The target is a GIY-YIG nuclease family protein from Pseudomonadota.

Target sequence: MSSRRESRRAAPACFYILGDPYSRFDACKIGITNRLENRLKTVYCDHNRHDYLPDGFTVFALYMLPNWQQAEELERAVLRYFADHKKWNRSLGWLALKPGMVDVSIDVIADYLGLAWAQVDFPYARWHGTGHVAAWRQAGVPG

Starting nanobody, numbered sequentially along the chain: EVQLVESGGGLVQAGGSLRLSCVASGINVRFSKLAWYRQPPGNERDWVATIGLIRTRYADSVKGRFTVSRDNAKNTLYLQMNSLEPEDTATYYCWDNVNRIWGQGTLVTVSS

The two are predicted to dock like this:
């Protein structure tokens, strides 16, 4: 019955870290998605984005996971690992850390969990579909 | 203040080897995620390798030929390049992902 949902959850998903383009704030947004461009549009319009990343954001780091379940496992573990840095306790995925502090920990957390992952390595860009969208598609990033 | 300074570039024949160095200050290489990129003449900057806390990863084009390592005592990142090909000709840059800092680069020229 939920074959469309099952198909999307079986497809690769990504774990993202968004941060200020100029690294000025101890704030970042983490999350998972199988539709990156749509997700970035949603985050850009989010009320919390205006508060925490007032000048917009860049995709600081991007990790590919084989399926939604493994992406969820990574997201949960990262949120637990950085639990003391959550903004306002209930702001899912908003952390009071520079994005690089989260990024440097991903290989430790993901390998501890036994997750299959690959990092998408590209120069960062501001959101709004710069040339990095093409690089994302070449690297197999969904969306 | 974070600073990265690359060295070790030069002219080398195809099939040869070079070791590049990236001396860091203002960060501790032991606890950093650092990368090598290269920019071929007239082209965009391409990813070469990344050394994280646990894993080191390489672009497919350099796997088996290039090795990244660090010397924590000298606060230095190395790129050992073997079996060099003319297509490896580029300016090589060290990158600190956390601070978003590039080094000035070192030129490697591989002649046939």
């Amino acid at each position: 019955m939920s074959s469309r949902r099952e198909s999307r959850r079986a497809a690769p998903a990504c774990f993202y870290i968004l941060g200020d383009p100029y690294s000025r704030f101890d704030a970042c947004k983490i999350g998972i998605t199988n539709r990156l461009e749509n997700r970035l549009k949603t985050v850009y319009c989010d009320h919390n984005r205006h508060d925490y990343l007032p000048d917009g954001f860049t995709v600081f780091a991007l990790y590919m996971l084989p399926n939604w379940q493994q992406a969820e496992e990574l997201e949960r573990a990262v949120l637990r690992y950085f639990a003391d840095h959550k903004k306002w306790n209930r702001s899912l995925g908003w952390l009071a850390l520079k994005p690089g502090m989260v990024d440097v920990s991903i290989d430790v957390i993901a390998d501890y969990l036994g997750l299959a992952w690959a990092q998408v390595d590209f120069p960062y860009a501001r959101w709004h579909g710069t040339g990095h969208v093409a690089a994302w598609r070449q690297a197999g990033v969904p969306g | 203040e974070v600073q990265l300074v690359e060295s070790g570039g030069g002219l080398v024949q195809a099939g040869g080897s070079l070791r590049l160095s990236c001396v860091a200050s203002g960060i501790n290489v032991r606890f950093s995620k650092l990368a090598w990129y290269r920019q071929p003449p007239g082209n965009e900057r391409d990813w070469v390798a990344t050394i994280g806390l646990i894993r080191t990863r390489y672009a497919d084009s350099v796997k088996g030929r290039f090795t990244v390592s660090r010397d924590n005592a000298k606060n230095t990142l190395y790129l050992q390049m073997n079996s060099l090909e003319p297509e490896d000709t580029a300016t090589y840059y060290c990158w600190d992902n956390v601070n978003r800092i590039w080094g000035q680069g070192t030129l490697v020229t591989v002649s046939s």

All structures and binding effects here are computed predictions, and none comes from an experiment.

## Mutant 1: L53Y

L53, in the binder's CDR2, rests against the target's helical residues V104 and V108, and its backbone hydrogen-bonds to target D107. With tyrosine here, the nanobody is predicted to bind far worse. No reliable bound arrangement emerges, so the new contacts are unknown. The larger, polar-tipped ring may fit poorly on this small hydrophobic patch. L53 stays.

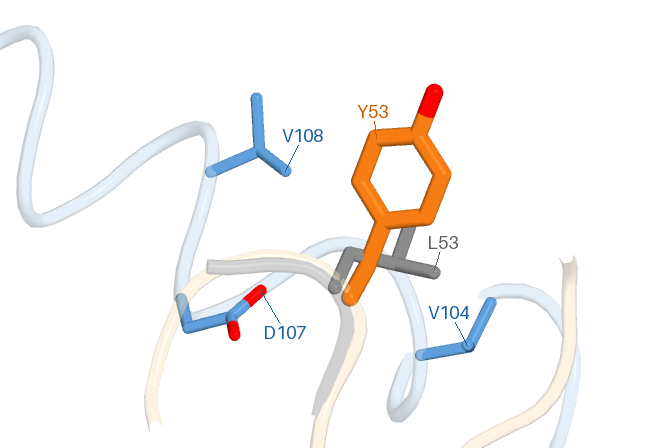
L53Y laid onto the earlier design's pose, with the old side chain gray, the new one orange, and target V104, D107 and V108 blue. The close-ups each come from a single predicted structure, whose polar contacts are dashed; the text goes by what most predictions agree on, which may be fewer bonds.

## Mutant 2: G52S

G52S adds a side chain at a CDR2 position that only grazes target D107. The predicted effect is negative. The mutant cannot be placed on the target with confidence. The loop may need glycine's small size or backbone freedom to present the next residues to D107, and G52 is retained.

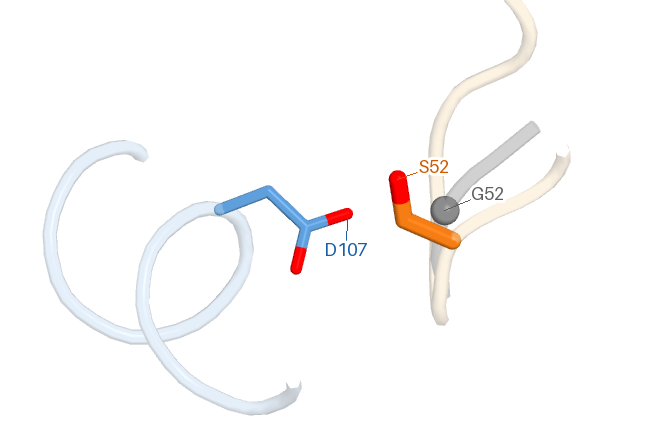
G52S beside target D107.

## Mutant 3: N97Y

In CDR3, N97 lies against target F60 and hydrogen-bonds to target D103. The N97Y mutant is expected to be a stronger binder. Tyrosine trades those contacts for a hydrogen bond to target D121, and its longer reach and ring may fill this space better. N97Y is carried forward.

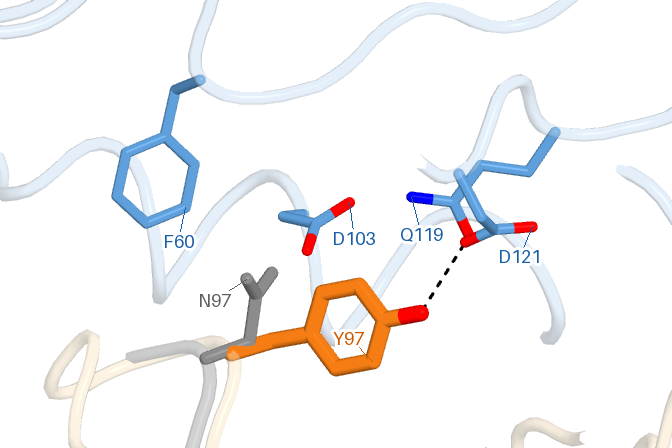
N97Y with target F60, D103, Q119 and D121.

## Mutant 4: K33R

K33, in CDR1, forms a salt bridge with target D103, hydrogen-bonds to target Y63 and Q119, and presses against D103 and V104. Arginine keeps the charge but changes the shape. This mutant is predicted to bind far worse than the best design so far, and it yields no trustworthy complex. The broad guanidinium group probably cannot meet the partners arranged around lysine's compact amine. K33 stays.

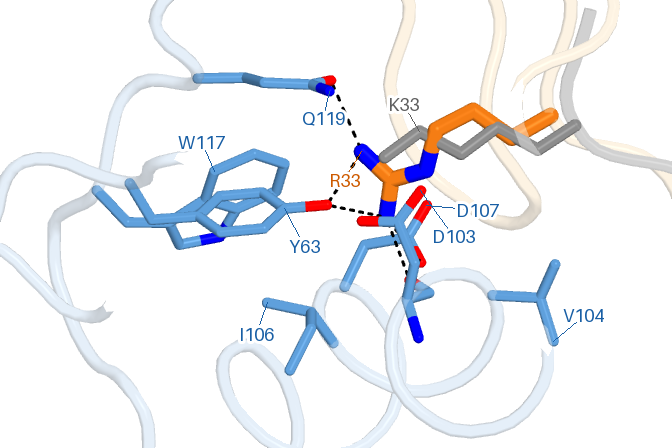
K33R among target residues including Y63, D103, V104 and Q119.

## Mutant 5: I54V

I54V trims a CDR2 residue that touches target D107 and V108 and hydrogen-bonds to D107 through its backbone. The predicted effect is positive. Valine keeps these contacts and also meets target D111, while binder R57 stops packing against target Q119. The smaller branched side chain may let the loop settle more comfortably on the helix. I54V joins N97Y.

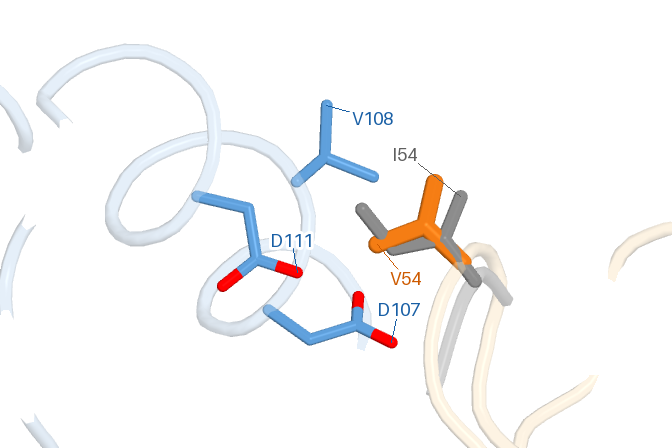
I54V with target D107, V108 and D111.

## Mutant 6: R100T

In the best design so far, CDR3 residue R100 leans on target F60. With threonine in its place, the nanobody is predicted to bind better. T100 keeps the F60 contact and adds a hydrogen bond to target S23. Elsewhere, binder R57 regains its packing against target Q119, and binder V98 picks up target M101 and V104. A short polar side chain may allow CDR3 to sit closer. R100T is kept.

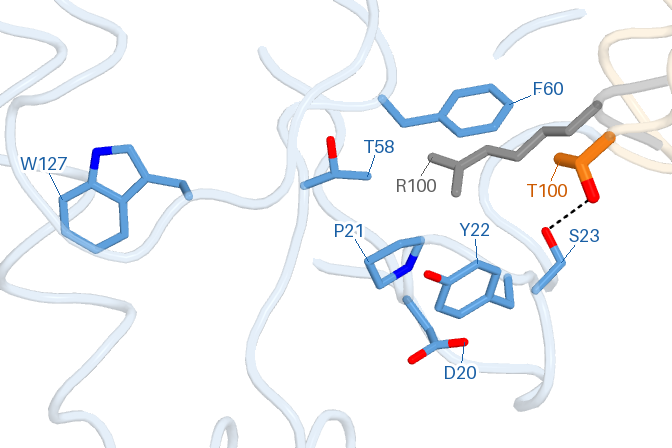
R100T near target residues including P21, Y22, S23 and F60.

## Mutant 7: F31W+V54I+W95I

F31 in CDR1 only brushes target V104, as W95 in CDR3 does target Y124. V54 in CDR2 contacts target D107, V108 and D111. Together, the three substitutions are expected to give a weaker binder.

W31 remains marginal, I54 loses D111, and I95 has no lasting target contact. Binder R45 gains contact with Y124, but binder T100 leaves target F60. Undoing the favorable I54V may contribute, though this mutant cannot separate the three effects. None is adopted.

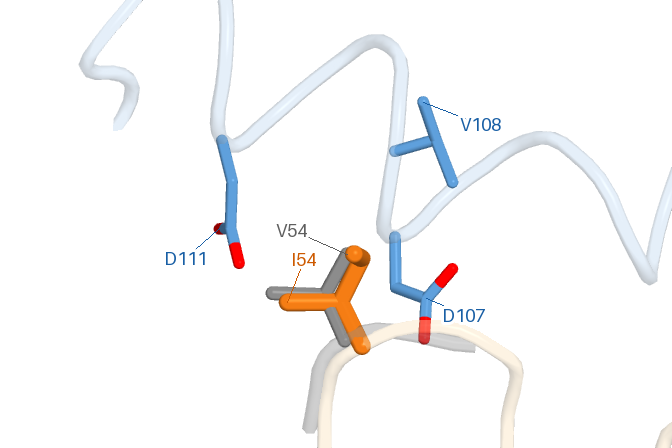
V54I with target D107, V108 and D111.

## Mutant 8: K33R

K33R now enters a binder carrying I54V+N97Y+R100T, in which the CDR1 lysine still engages target Y63, D103, V104 and Q119. The predicted effect is again strongly negative, with no dependable binding geometry. Seeing this in two backgrounds suggests that positive charge alone does not satisfy the site. Lysine is retained.

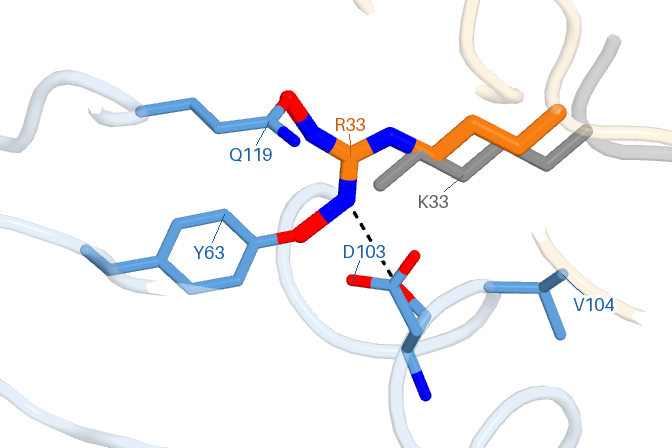
K33R with target Y63, D103, V104 and Q119.

## Mutant 9: Y97W

Y97W enlarges a CDR3 ring that by now only skims target F60, G100, D103, Q119 and D121. The mutant is predicted to bind worse. Tryptophan makes firmer contact with F60, but neighboring binder V98 loses target V104. The bulkier ring may gain its own contact by displacing the loop. Y97 stays.

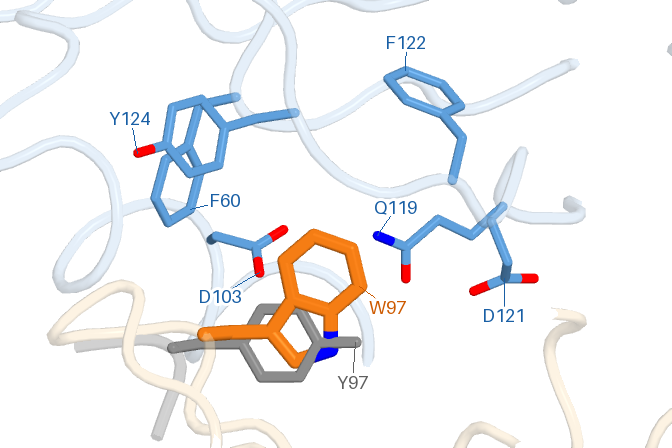
Y97W among target residues including F60, D103, Q119 and D121.

## Mutant 10: K33W

K33W puts an aromatic ring in place of the CDR1 lysine that pairs with target D103 and hydrogen-bonds to target Y63 and Q119. A far weaker binder is expected, and its position on the target is uncertain. Tryptophan cannot form the salt bridge and probably crowds the site. Taken with K33R, this suggests that both charge and shape matter. K33 remains.

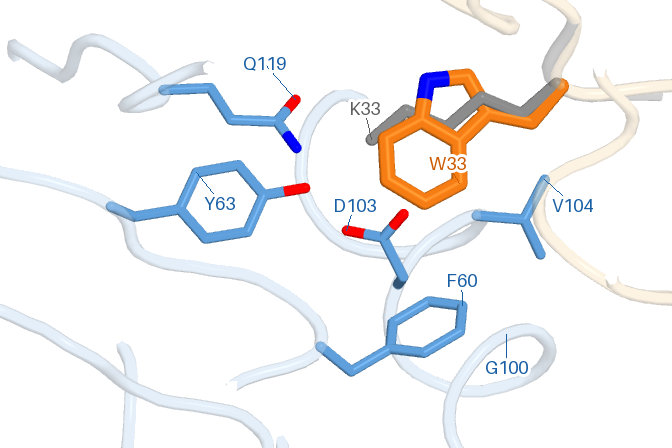
K33W laid onto the earlier design's pose, near target residues including Y63, D103, V104 and Q119.

## Mutant 11: V98Q

V98, in CDR3, sits against target G100, M101 and V104. With glutamine here, predicted binding is essentially unchanged. Q98 keeps G100 and V104 and loses M101, which suggests that the position tolerates a longer polar side chain and that the M101 contact is dispensable. The best design so far keeps V98.

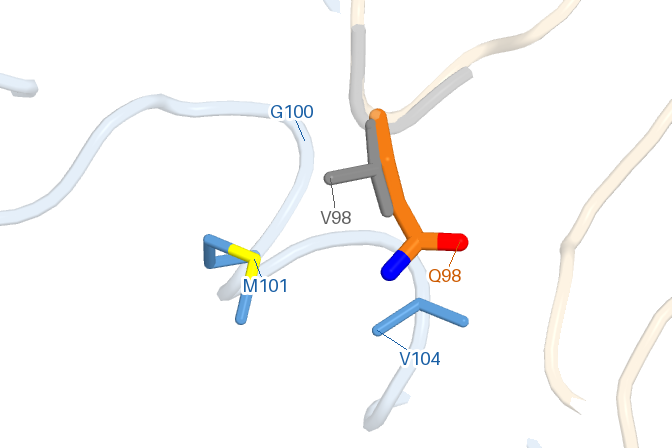
V98Q with target G100, M101 and V104.

## Mutant 12: T100Y

The binder's T100, in CDR3, hydrogen-bonds to target S23 and touches target F60. The predicted effect of T100Y is strongly negative. Tyrosine spreads across target P21, S23, F60, P99 and Y124, but the hydrogen bond is gone. The wider contact does not explain so large a drop, although the ring, like arginine before it, may be too big to let the loop seat well. T100 stays.

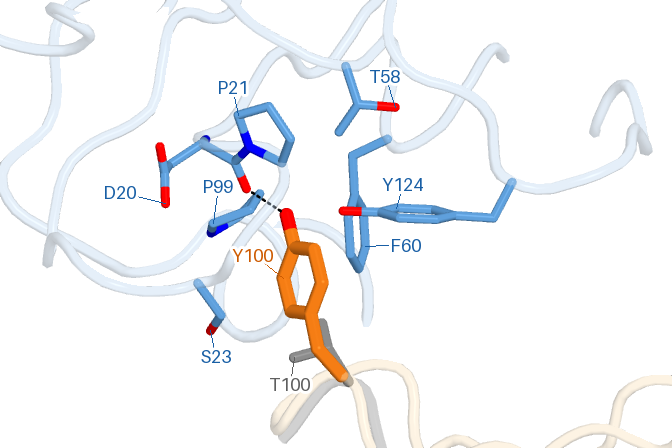
T100Y among target residues including P21, S23, F60, P99 and Y124.

## Mutant 13: V29I+S32L+R55S

In CDR1, V29 has no persistent target contact and S32 just reaches target V104. In CDR2, R55 forms a salt bridge with target D111, lies against target W117, and hydrogen-bonds to target D107 through its backbone. The triple mutant is predicted to bind better.

I29 and L32 are as peripheral as the residues they replace. S55 gives up D111, keeps W117 and the backbone bond, and adds packing and a side-chain hydrogen bond to D107. Binder V98 loses target M101. Closer engagement of D107 is a plausible reason for the gain, but the CDR1 substitutions could also act through loop shape, so none can be credited alone. All three are carried forward.

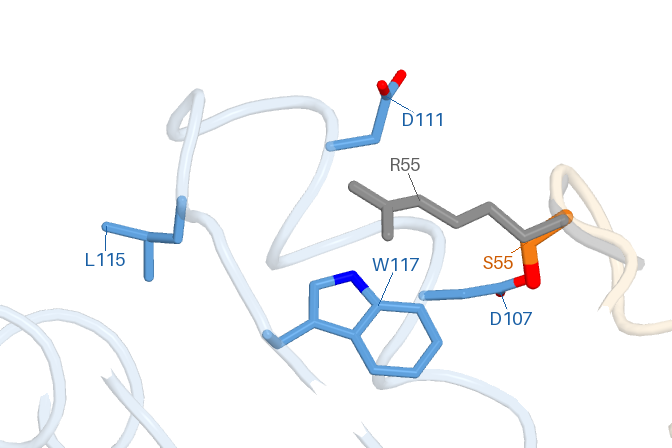
R55S with target D107, D111, L115 and W117.

## Mutant 14: Y97G

Y97G removes a CDR3 side chain that makes only glancing contact with target F60, G100, D103, Q119 and Y124. The result is expected to be a much weaker binder. Glycine just grazes F60 and G100. Binder V98 gains packing against target G100, but binder T100 loses its hold on target S23 and F60. Despite its light contacts, tyrosine may fill space and brace the loop in a way flexible glycine cannot. Y97 is retained.

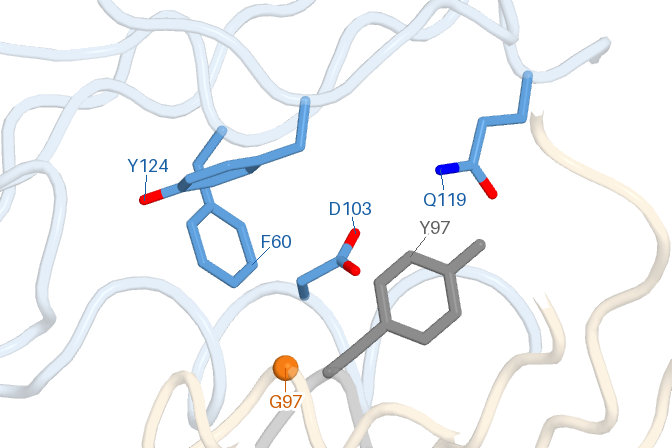
Y97G with target F60, D103, Q119 and Y124.

## Mutant 15: T100G

T100G strips the side chain from the CDR3 residue resting on target S23 and F60. The predicted effect is negative. Glycine only brushes target P21, Y22 and S23, although the backbone of binder V98 gains a hydrogen bond to S23. Alongside arginine and tyrosine, this suggests that the position needs a small side chain that can still reach F60. T100 stays.

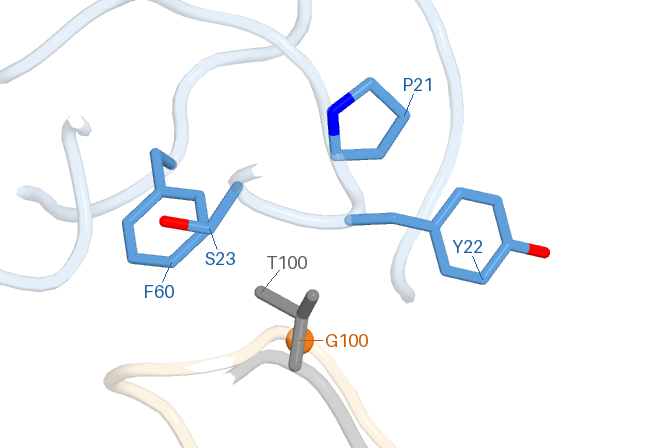
T100G with target P21, Y22, S23 and F60.

## What the predictions favor

The best design overall is mutant 13, which carries V29I+S32L+I54V+R55S+N97Y+R100T. It is predicted to bind far better than the starting nanobody, and its interface is modelled with confidence.

Final sequence: EVQLVESGGGLVQAGGSLRLSCVASGINIRFLKLAWYRQPPGNERDWVATIGLVSTRYADSVKGRFTVSRDNAKNTLYLQMNSLEPEDTATYYCWDYVNTIWGQGTLVTVSS

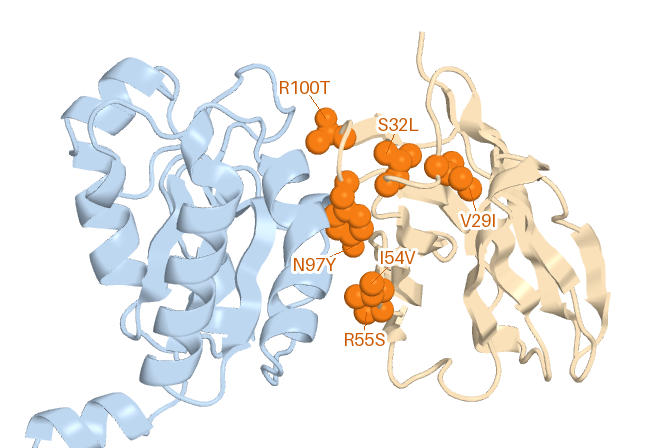
The final complex, with the target pale blue, the binder pale orange, and side chains that differ from the start as orange spheres.

The predictions favor lysine at binder position 33, where it meets target D103, Y63 and Q119. Along the target's V104, D107 and V108, they favor a compact CDR2 whose backbone hydrogen-bonds to D107, with glycine at 52, leucine at 53 and valine at 54. Serine fits at 55, though it is tested only together with the substitutions at 29 and 32. Binder W47 and R57, never varied, cover target D121, and R57 also reaches target W117 and Q119.

In CDR3, the preferred residues are tyrosine at 97 and a small polar threonine at 100, the latter against target S23 and F60. Position 98 accepts valine or glutamine, and binder W95 rests on target Y124. The predictions argue against arginine or tryptophan at 33, serine at 52, tyrosine at 53, tryptophan at 97, large side chains at 100, and glycine at either 97 or 100.